# Shaping a minibinder for an Acinetobacter Imm33-like domain

The binder covers a target surface made of a helical patch, an adjoining loop and a strand bearing acidic side chains. The target is an Imm33-like domain-containing protein from Acinetobacter.

Target sequence: MVAVALDSLGKIPITGIRNILEEGENISWFFYCGEFSEDDDFFKPMHISHLENYLPEVIPYLALEEGFRFVIDKQGYEDVWKEE

Starting minibinder, 66 residues: MFKRFKRRRKLTADELKEIFISSLKTLFDEDDELVKEYIEKIEKAKNKQEARQVMYEFMLLVMKKQ

All structures and changes in binding here are computed predictions, unconfirmed by measurement. Each mutant is made from the template, meaning the best design so far. Target residues are always called such, and all others belong to the binder.

## K to L at position 10, L to S at position 11

Problem: After these replacements in the N-terminal loop, how well does the binder bind?

Solution: Probably about as well as before. K10 lies against target Y77 and L11 against target V80. In the mutant, S11 makes no lasting contact, but L10 takes over at target V80, which may compensate.

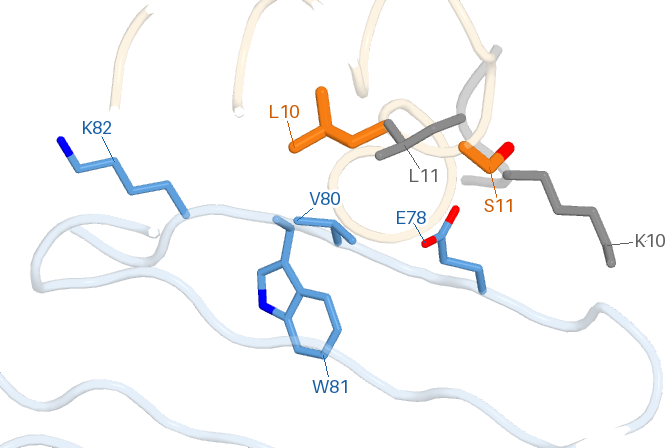
Positions 10 (K to L) and 11 (L to S) are overlaid near target V80, with old side chains gray, new ones orange and target residues blue. Each close-up shows one of several predicted models, with close polar atoms joined by dashes; the text goes by what most predictions agree on, which may be fewer bonds.

## R to L at position 7, L to Q at position 11

Problem: Imagine the template with only these loop replacements. How would its affinity compare?

Solution: Predicted affinity is roughly unchanged. Q11 trades leucine's packing against target V80 for a hydrogen bond to that residue's backbone and contact with target D79, plausibly an even exchange. Position 7, previously free, only grazes target D79.

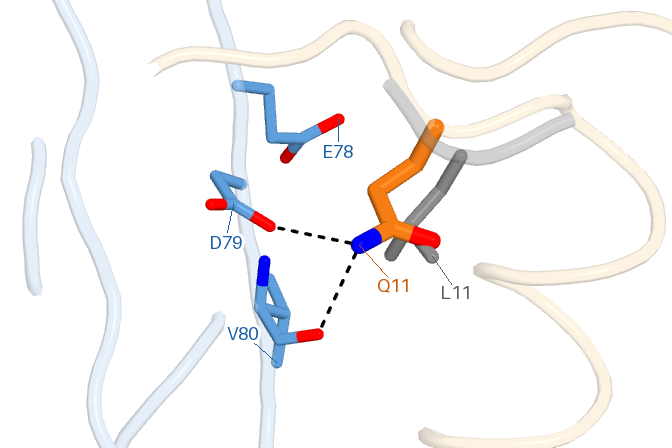
L to Q at position 11 appears beside target D79 and V80.

## S to Q at position 23, R to Y at position 52

Problem: Do these replacements in helices 1 and 3 weaken or strengthen binding?

Solution: They greatly weaken predicted binding. Position 23 keeps target A63 but shifts from target L64 to E65. Y52 offers target E78 a hydrogen bond in place of arginine's salt bridge, and F20 loses target Y61. Either the lost charge or the added bulk could be responsible.

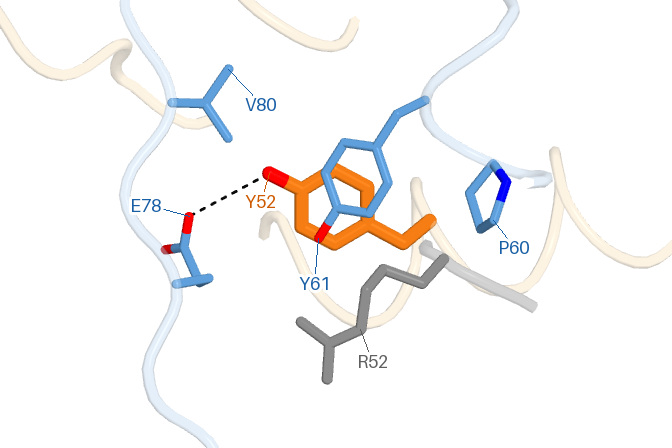
R to Y at position 52 appears with target P60, Y61 and E78.

## R to Y at position 9, S to M at position 23

Problem: For this mutant, indicate the direction of any change in binding.

Solution: Sharply downward, by prediction. Loop position 9 still only brushes the target. M23 meets target A63 and L64 as serine does, but I19 loses target F68 while F20 gains target P60, suggesting that the longer side chain displaces helix 1.

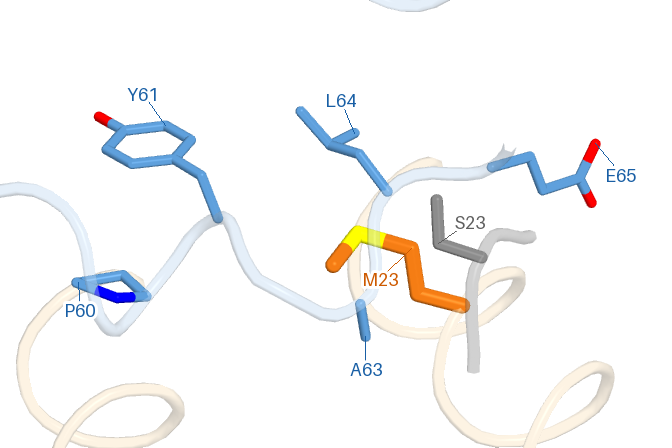
S to M at position 23 appears with target A63 and L64.

## K to L at position 3, Q to A at position 53

Problem: After these replacements in the N-terminal loop and helix 3, how well does the binder bind?

Solution: Probably about as well as the template. Neither position holds a target contact before or after, which likely explains the tolerance.

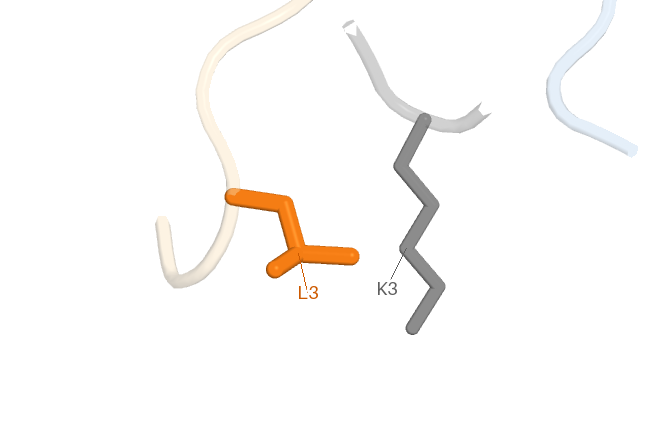
K to L at position 3 is overlaid, with no target residue close enough to draw.

## S to L at position 23, M to F at position 55

Problem: Suppose only these two helical positions change. How would affinity compare?

Solution: Predicted affinity is far lower. In the template, S23 sits against target A63 and L64, and M55 against target P60. The mutant cannot be placed reliably, so crowding by the larger side chains remains a guess.

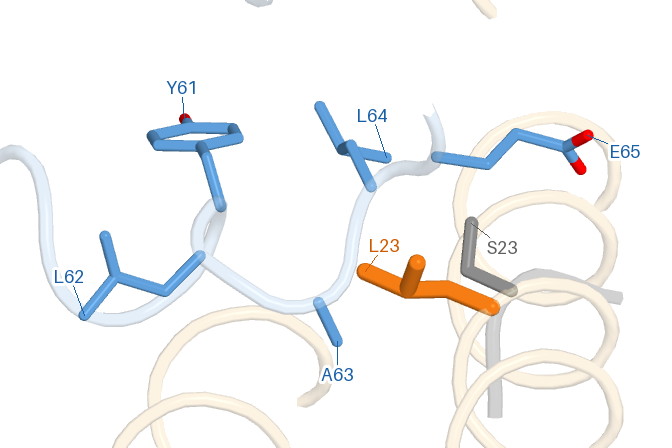
S to L at position 23 is laid onto the template's pose near target A63 and L64.

## L to R at position 24

Problem: Does this helix 1 replacement weaken or strengthen binding?

Solution: It is predicted to weaken it. L24 grazes target A63, whereas R24 has no stable partner. I19 also loses target F68 and F20 gains target P60, so the nonpolar leucine may help seat the helix.

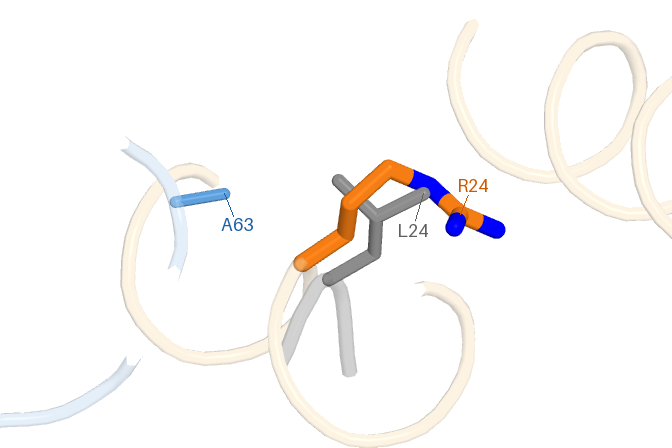
L to R at position 24 appears beside target A63.

## R to G at position 9, L to I at position 11

Problem: Which way, if any, does binding move in this loop mutant?

Solution: Upward: predicted binding improves, and this mutant becomes the template. G9, like arginine, brushes target D79. I11 keeps target V80 and adds packing and a backbone-to-backbone hydrogen bond with target E78. Flexible glycine and strand-favoring isoleucine may together help the loop lie along the target strand.

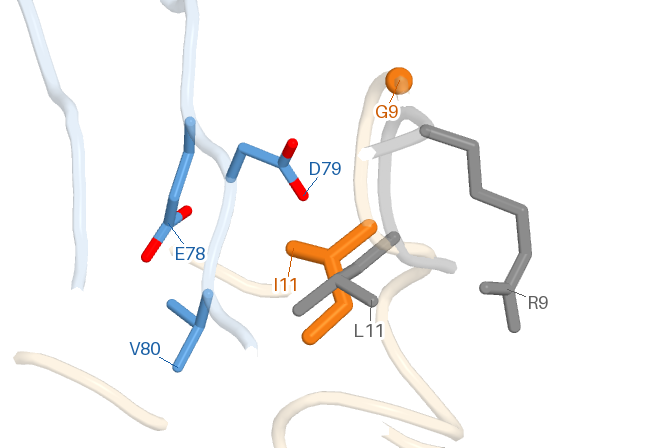
R to G at position 9 and L to I at position 11 appear with target E78, D79 and V80.

## L to M at position 27

Problem: After this helix 1 replacement, how well does the binder bind?

Solution: It is predicted to bind better, and M27 joins the template. The side chain's contact moves from target A63 to E65, and S23 gains a hydrogen bond to the backbone of target E65. Unbranched methionine may let the helix settle against the target loop.

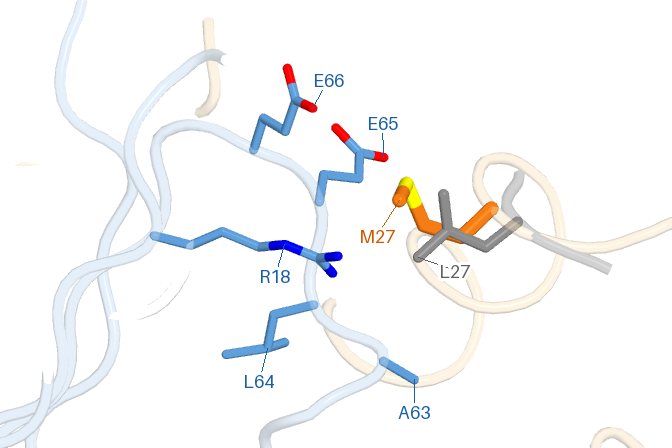
L to M at position 27 appears with target A63 and E65.

## G to R at position 9, M to W at position 59

Problem: Picture the template with just these replacements. How would its affinity compare?

Solution: Computed affinity is lower. R9 exchanges glycine's backbone hydrogen bond to target D79 for glancing contacts. In helix 3, W59 keeps target L62, leaves target A63 and reaches target E52 and I59. L60 and M63 lose target E52 and I48 respectively, perhaps displaced by the large ring.

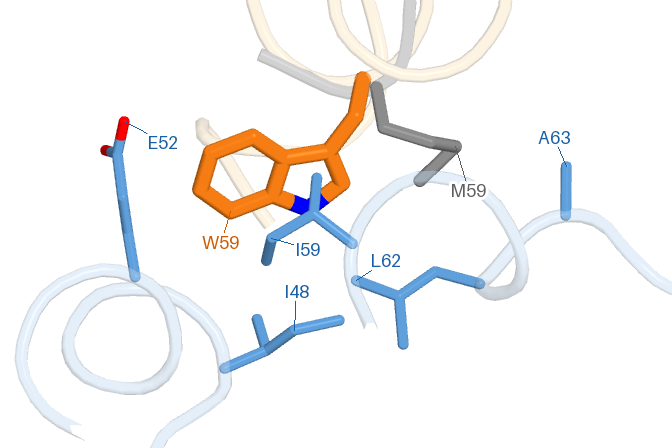
M to W at position 59 appears with target E52, I59 and L62.

## L to K at position 16, L to H at position 24

Problem: Do these helix 1 replacements weaken or strengthen binding?

Solution: They severely weaken modelled binding. Both leucines touch the target only lightly, L16 at target E78 and V80, and L24 at target A63. No dependable bound structure emerges, so contacts cannot explain the drop. Polar side chains might disturb the binder's own packing.

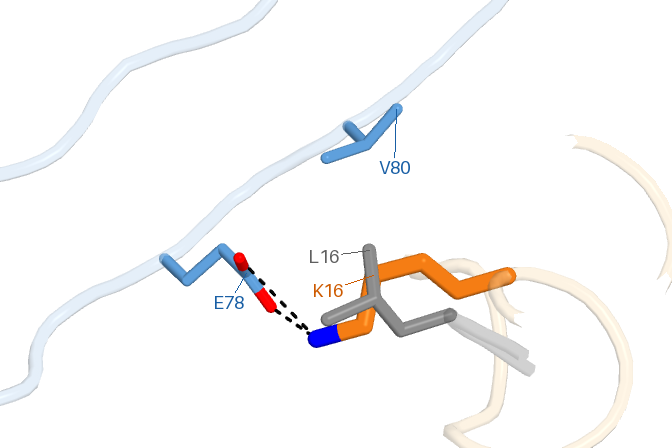
L to K at position 16 appears near target E78 and V80.

## M to Q at position 1, F to N at position 2

Problem: For this N-terminal mutant, give the direction of any change in binding.

Solution: No change is predicted, and the template stays. Position 1 remains free, position 2 loses a faint contact with target K82, and I11 gains target D79. The nonpolar tip seems dispensable.

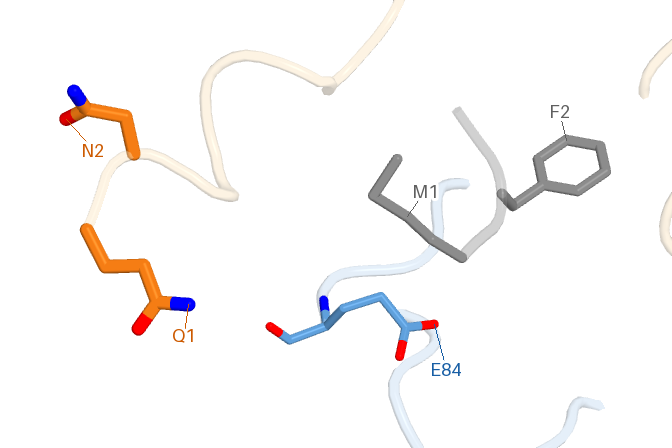
Positions 1 (M to Q) and 2 (F to N) are overlaid near target E84.

## R to G at position 52, M to F at position 59

Problem: After these helix 3 replacements, how well does the binder bind?

Solution: Far less well, by prediction. G52 cannot form arginine's salt bridge to target E78, and F59 keeps target A63 but loses target L62. The binder shifts, rearranging its loop's hydrogen bonds. Glycine may also loosen the helix, though neither replacement is tested alone.

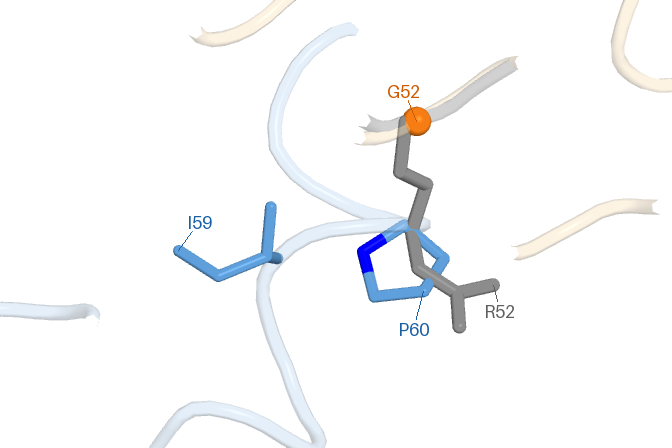
R to G at position 52 is overlaid near target I59 and P60.

## F to Q at position 2, M to Y at position 27

Problem: Imagine a mutant differing from the template only here. How would its affinity compare?

Solution: Expected affinity is lower. Y27 adds target A63 to the contact with target E65, but S23 loses its hydrogen bond and K48 its salt bridge to target E78. Q2 gives up a faint touch on target K82. Since position 2 tolerates asparagine, the rigid tyrosine is the likelier cause.

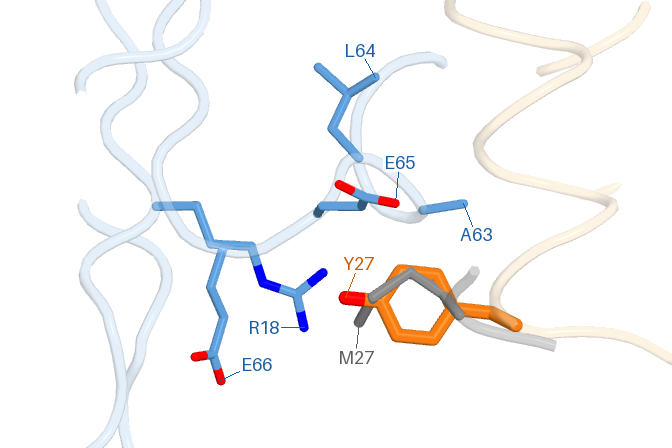
M to Y at position 27 appears with target A63 and E65.

## F to V at position 20, L to H at position 24

Problem: Does this helix 1 pair weaken or strengthen binding?

Solution: It greatly weakens predicted binding. The F20 ring rests against target Y61 and L64, which valine seems too short to reach. H24 still grazes target A63, but may share the blame, since every mutant altering L24 fares worse.

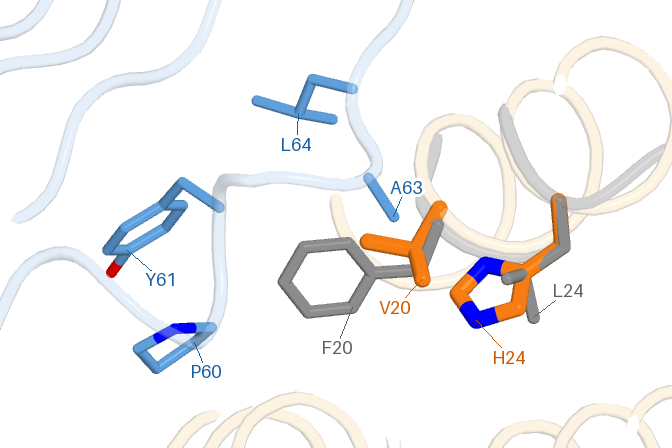
F to V at position 20 and L to H at position 24 appear with target Y61, A63 and L64.

## K to N at position 10, T to V at position 26

Problem: Indicate which way, if any, binding moves in this mutant.

Solution: Upward, by prediction, and both replacements enter the template. In the loop, K10 only skims target E78, whereas N10 hydrogen-bonds to its backbone and lies against target Y77. In helix 1, V26 stays against target E65 without threonine's hydrogen bond. The new amide contacts may explain the gain, but neither replacement is isolated.

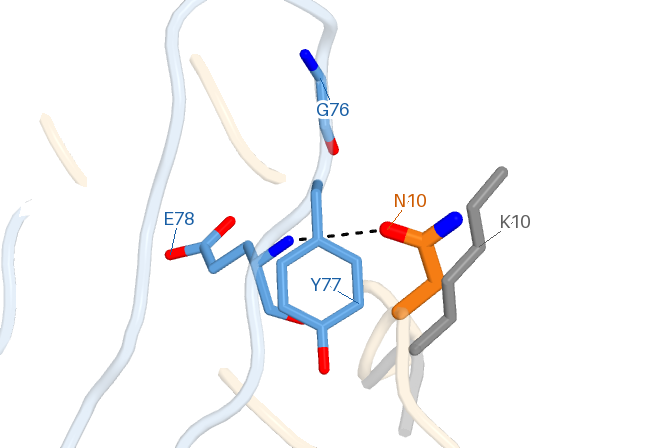
K to N at position 10 appears with target Y77 and E78.

## M to W at position 55

Problem: After this helix 3 replacement, how well does the binder bind?

Solution: It is expected to bind far less well. M55 rests on target P60, and the mutant has no trustworthy placement. Tryptophan is probably too bulky for a spot that suits flexible methionine.

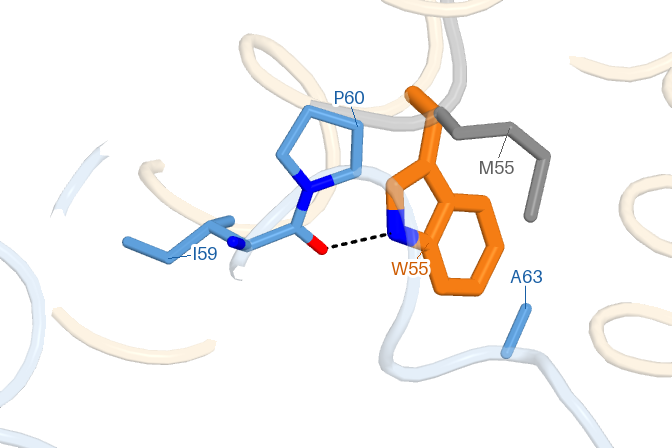
M to W at position 55 appears near target I59, P60 and A63.

## F to E at position 28, M to R at position 55

Problem: Suppose the template gains only these two charges. How would affinity compare?

Solution: Predicted affinity is much lower. Loop residue E28 loses phenylalanine's contact with target A63. R55 keeps target P60 and hydrogen-bonds to its backbone, yet S23 and V26 lose contacts along target L64 and E65. Charges may be poorly suited to this largely nonpolar patch.

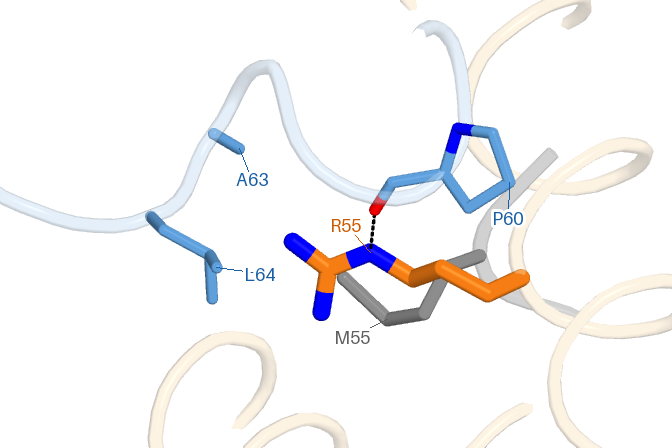
M to R at position 55 appears with target P60, A63 and L64.

## R to Y at position 7, I to K at position 11

Problem: Do these loop replacements weaken or strengthen binding?

Solution: They strengthen predicted binding, and both are kept. Y7 touches target D79 and W81 more lightly than arginine does. K11 gives up isoleucine's packing but retains the backbone bond with target E78, adding a salt bridge to target D79 and a hydrogen bond to the backbone of target V80. R8 also pairs with target D79, while F5 meets target F68 and the backbone of target K82. Together, the replacements seem to fit the loop more closely to the acidic strand.

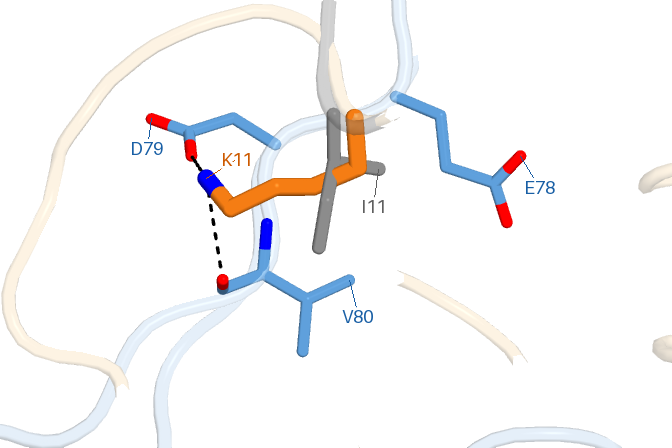
I to K at position 11 appears with target E78, D79 and V80.

## What this target wants

This last mutant is the best design, predicted to bind far better than the start. It carries Y7, G9, N10, K11, V26 and M27.

Final sequence: MFKRFKYRGNKTADELKEIFISSLKVMFDEDDELVKEYIEKIEKAKNKQEARQVMYEFMLLVMKKQ

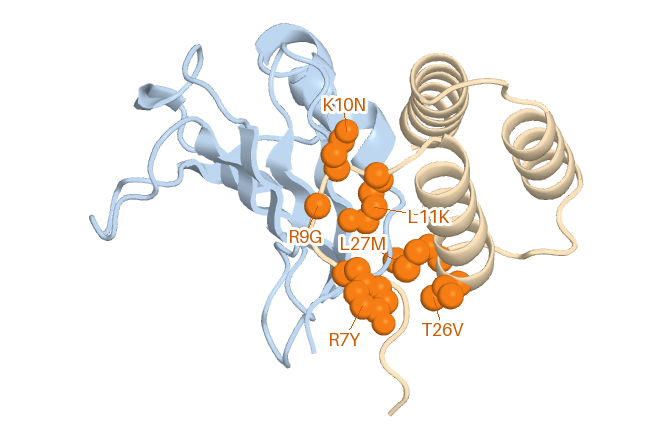
The final complex shows the target in pale blue, the binder in pale orange and side chains that differ from the start as orange spheres.

Along target E78 to K82, the predictions favor a loop that makes backbone hydrogen bonds, here through F5, G9, N10 and K11, with positive charge near target D79. Position 11 accepts varied side chains.

On helix 1, they favor nonpolar L16, I19 and L24, aromatic F20 against target Y61 and L64, small S23, and flexible M27 beside target E65. On helix 3, they favor positive R52 opposite target E78, and methionines at 55 and 59 over target P60, L62 and A63.

They argue against bulk at 23, polar residues at 16 or 24, a short side chain at 20, losing arginine at 52, charge at 28 or 55, and aromatic rings at 27, 55 or 59. Most of these warnings rest on paired replacements, since only R24 and W55 are tested alone.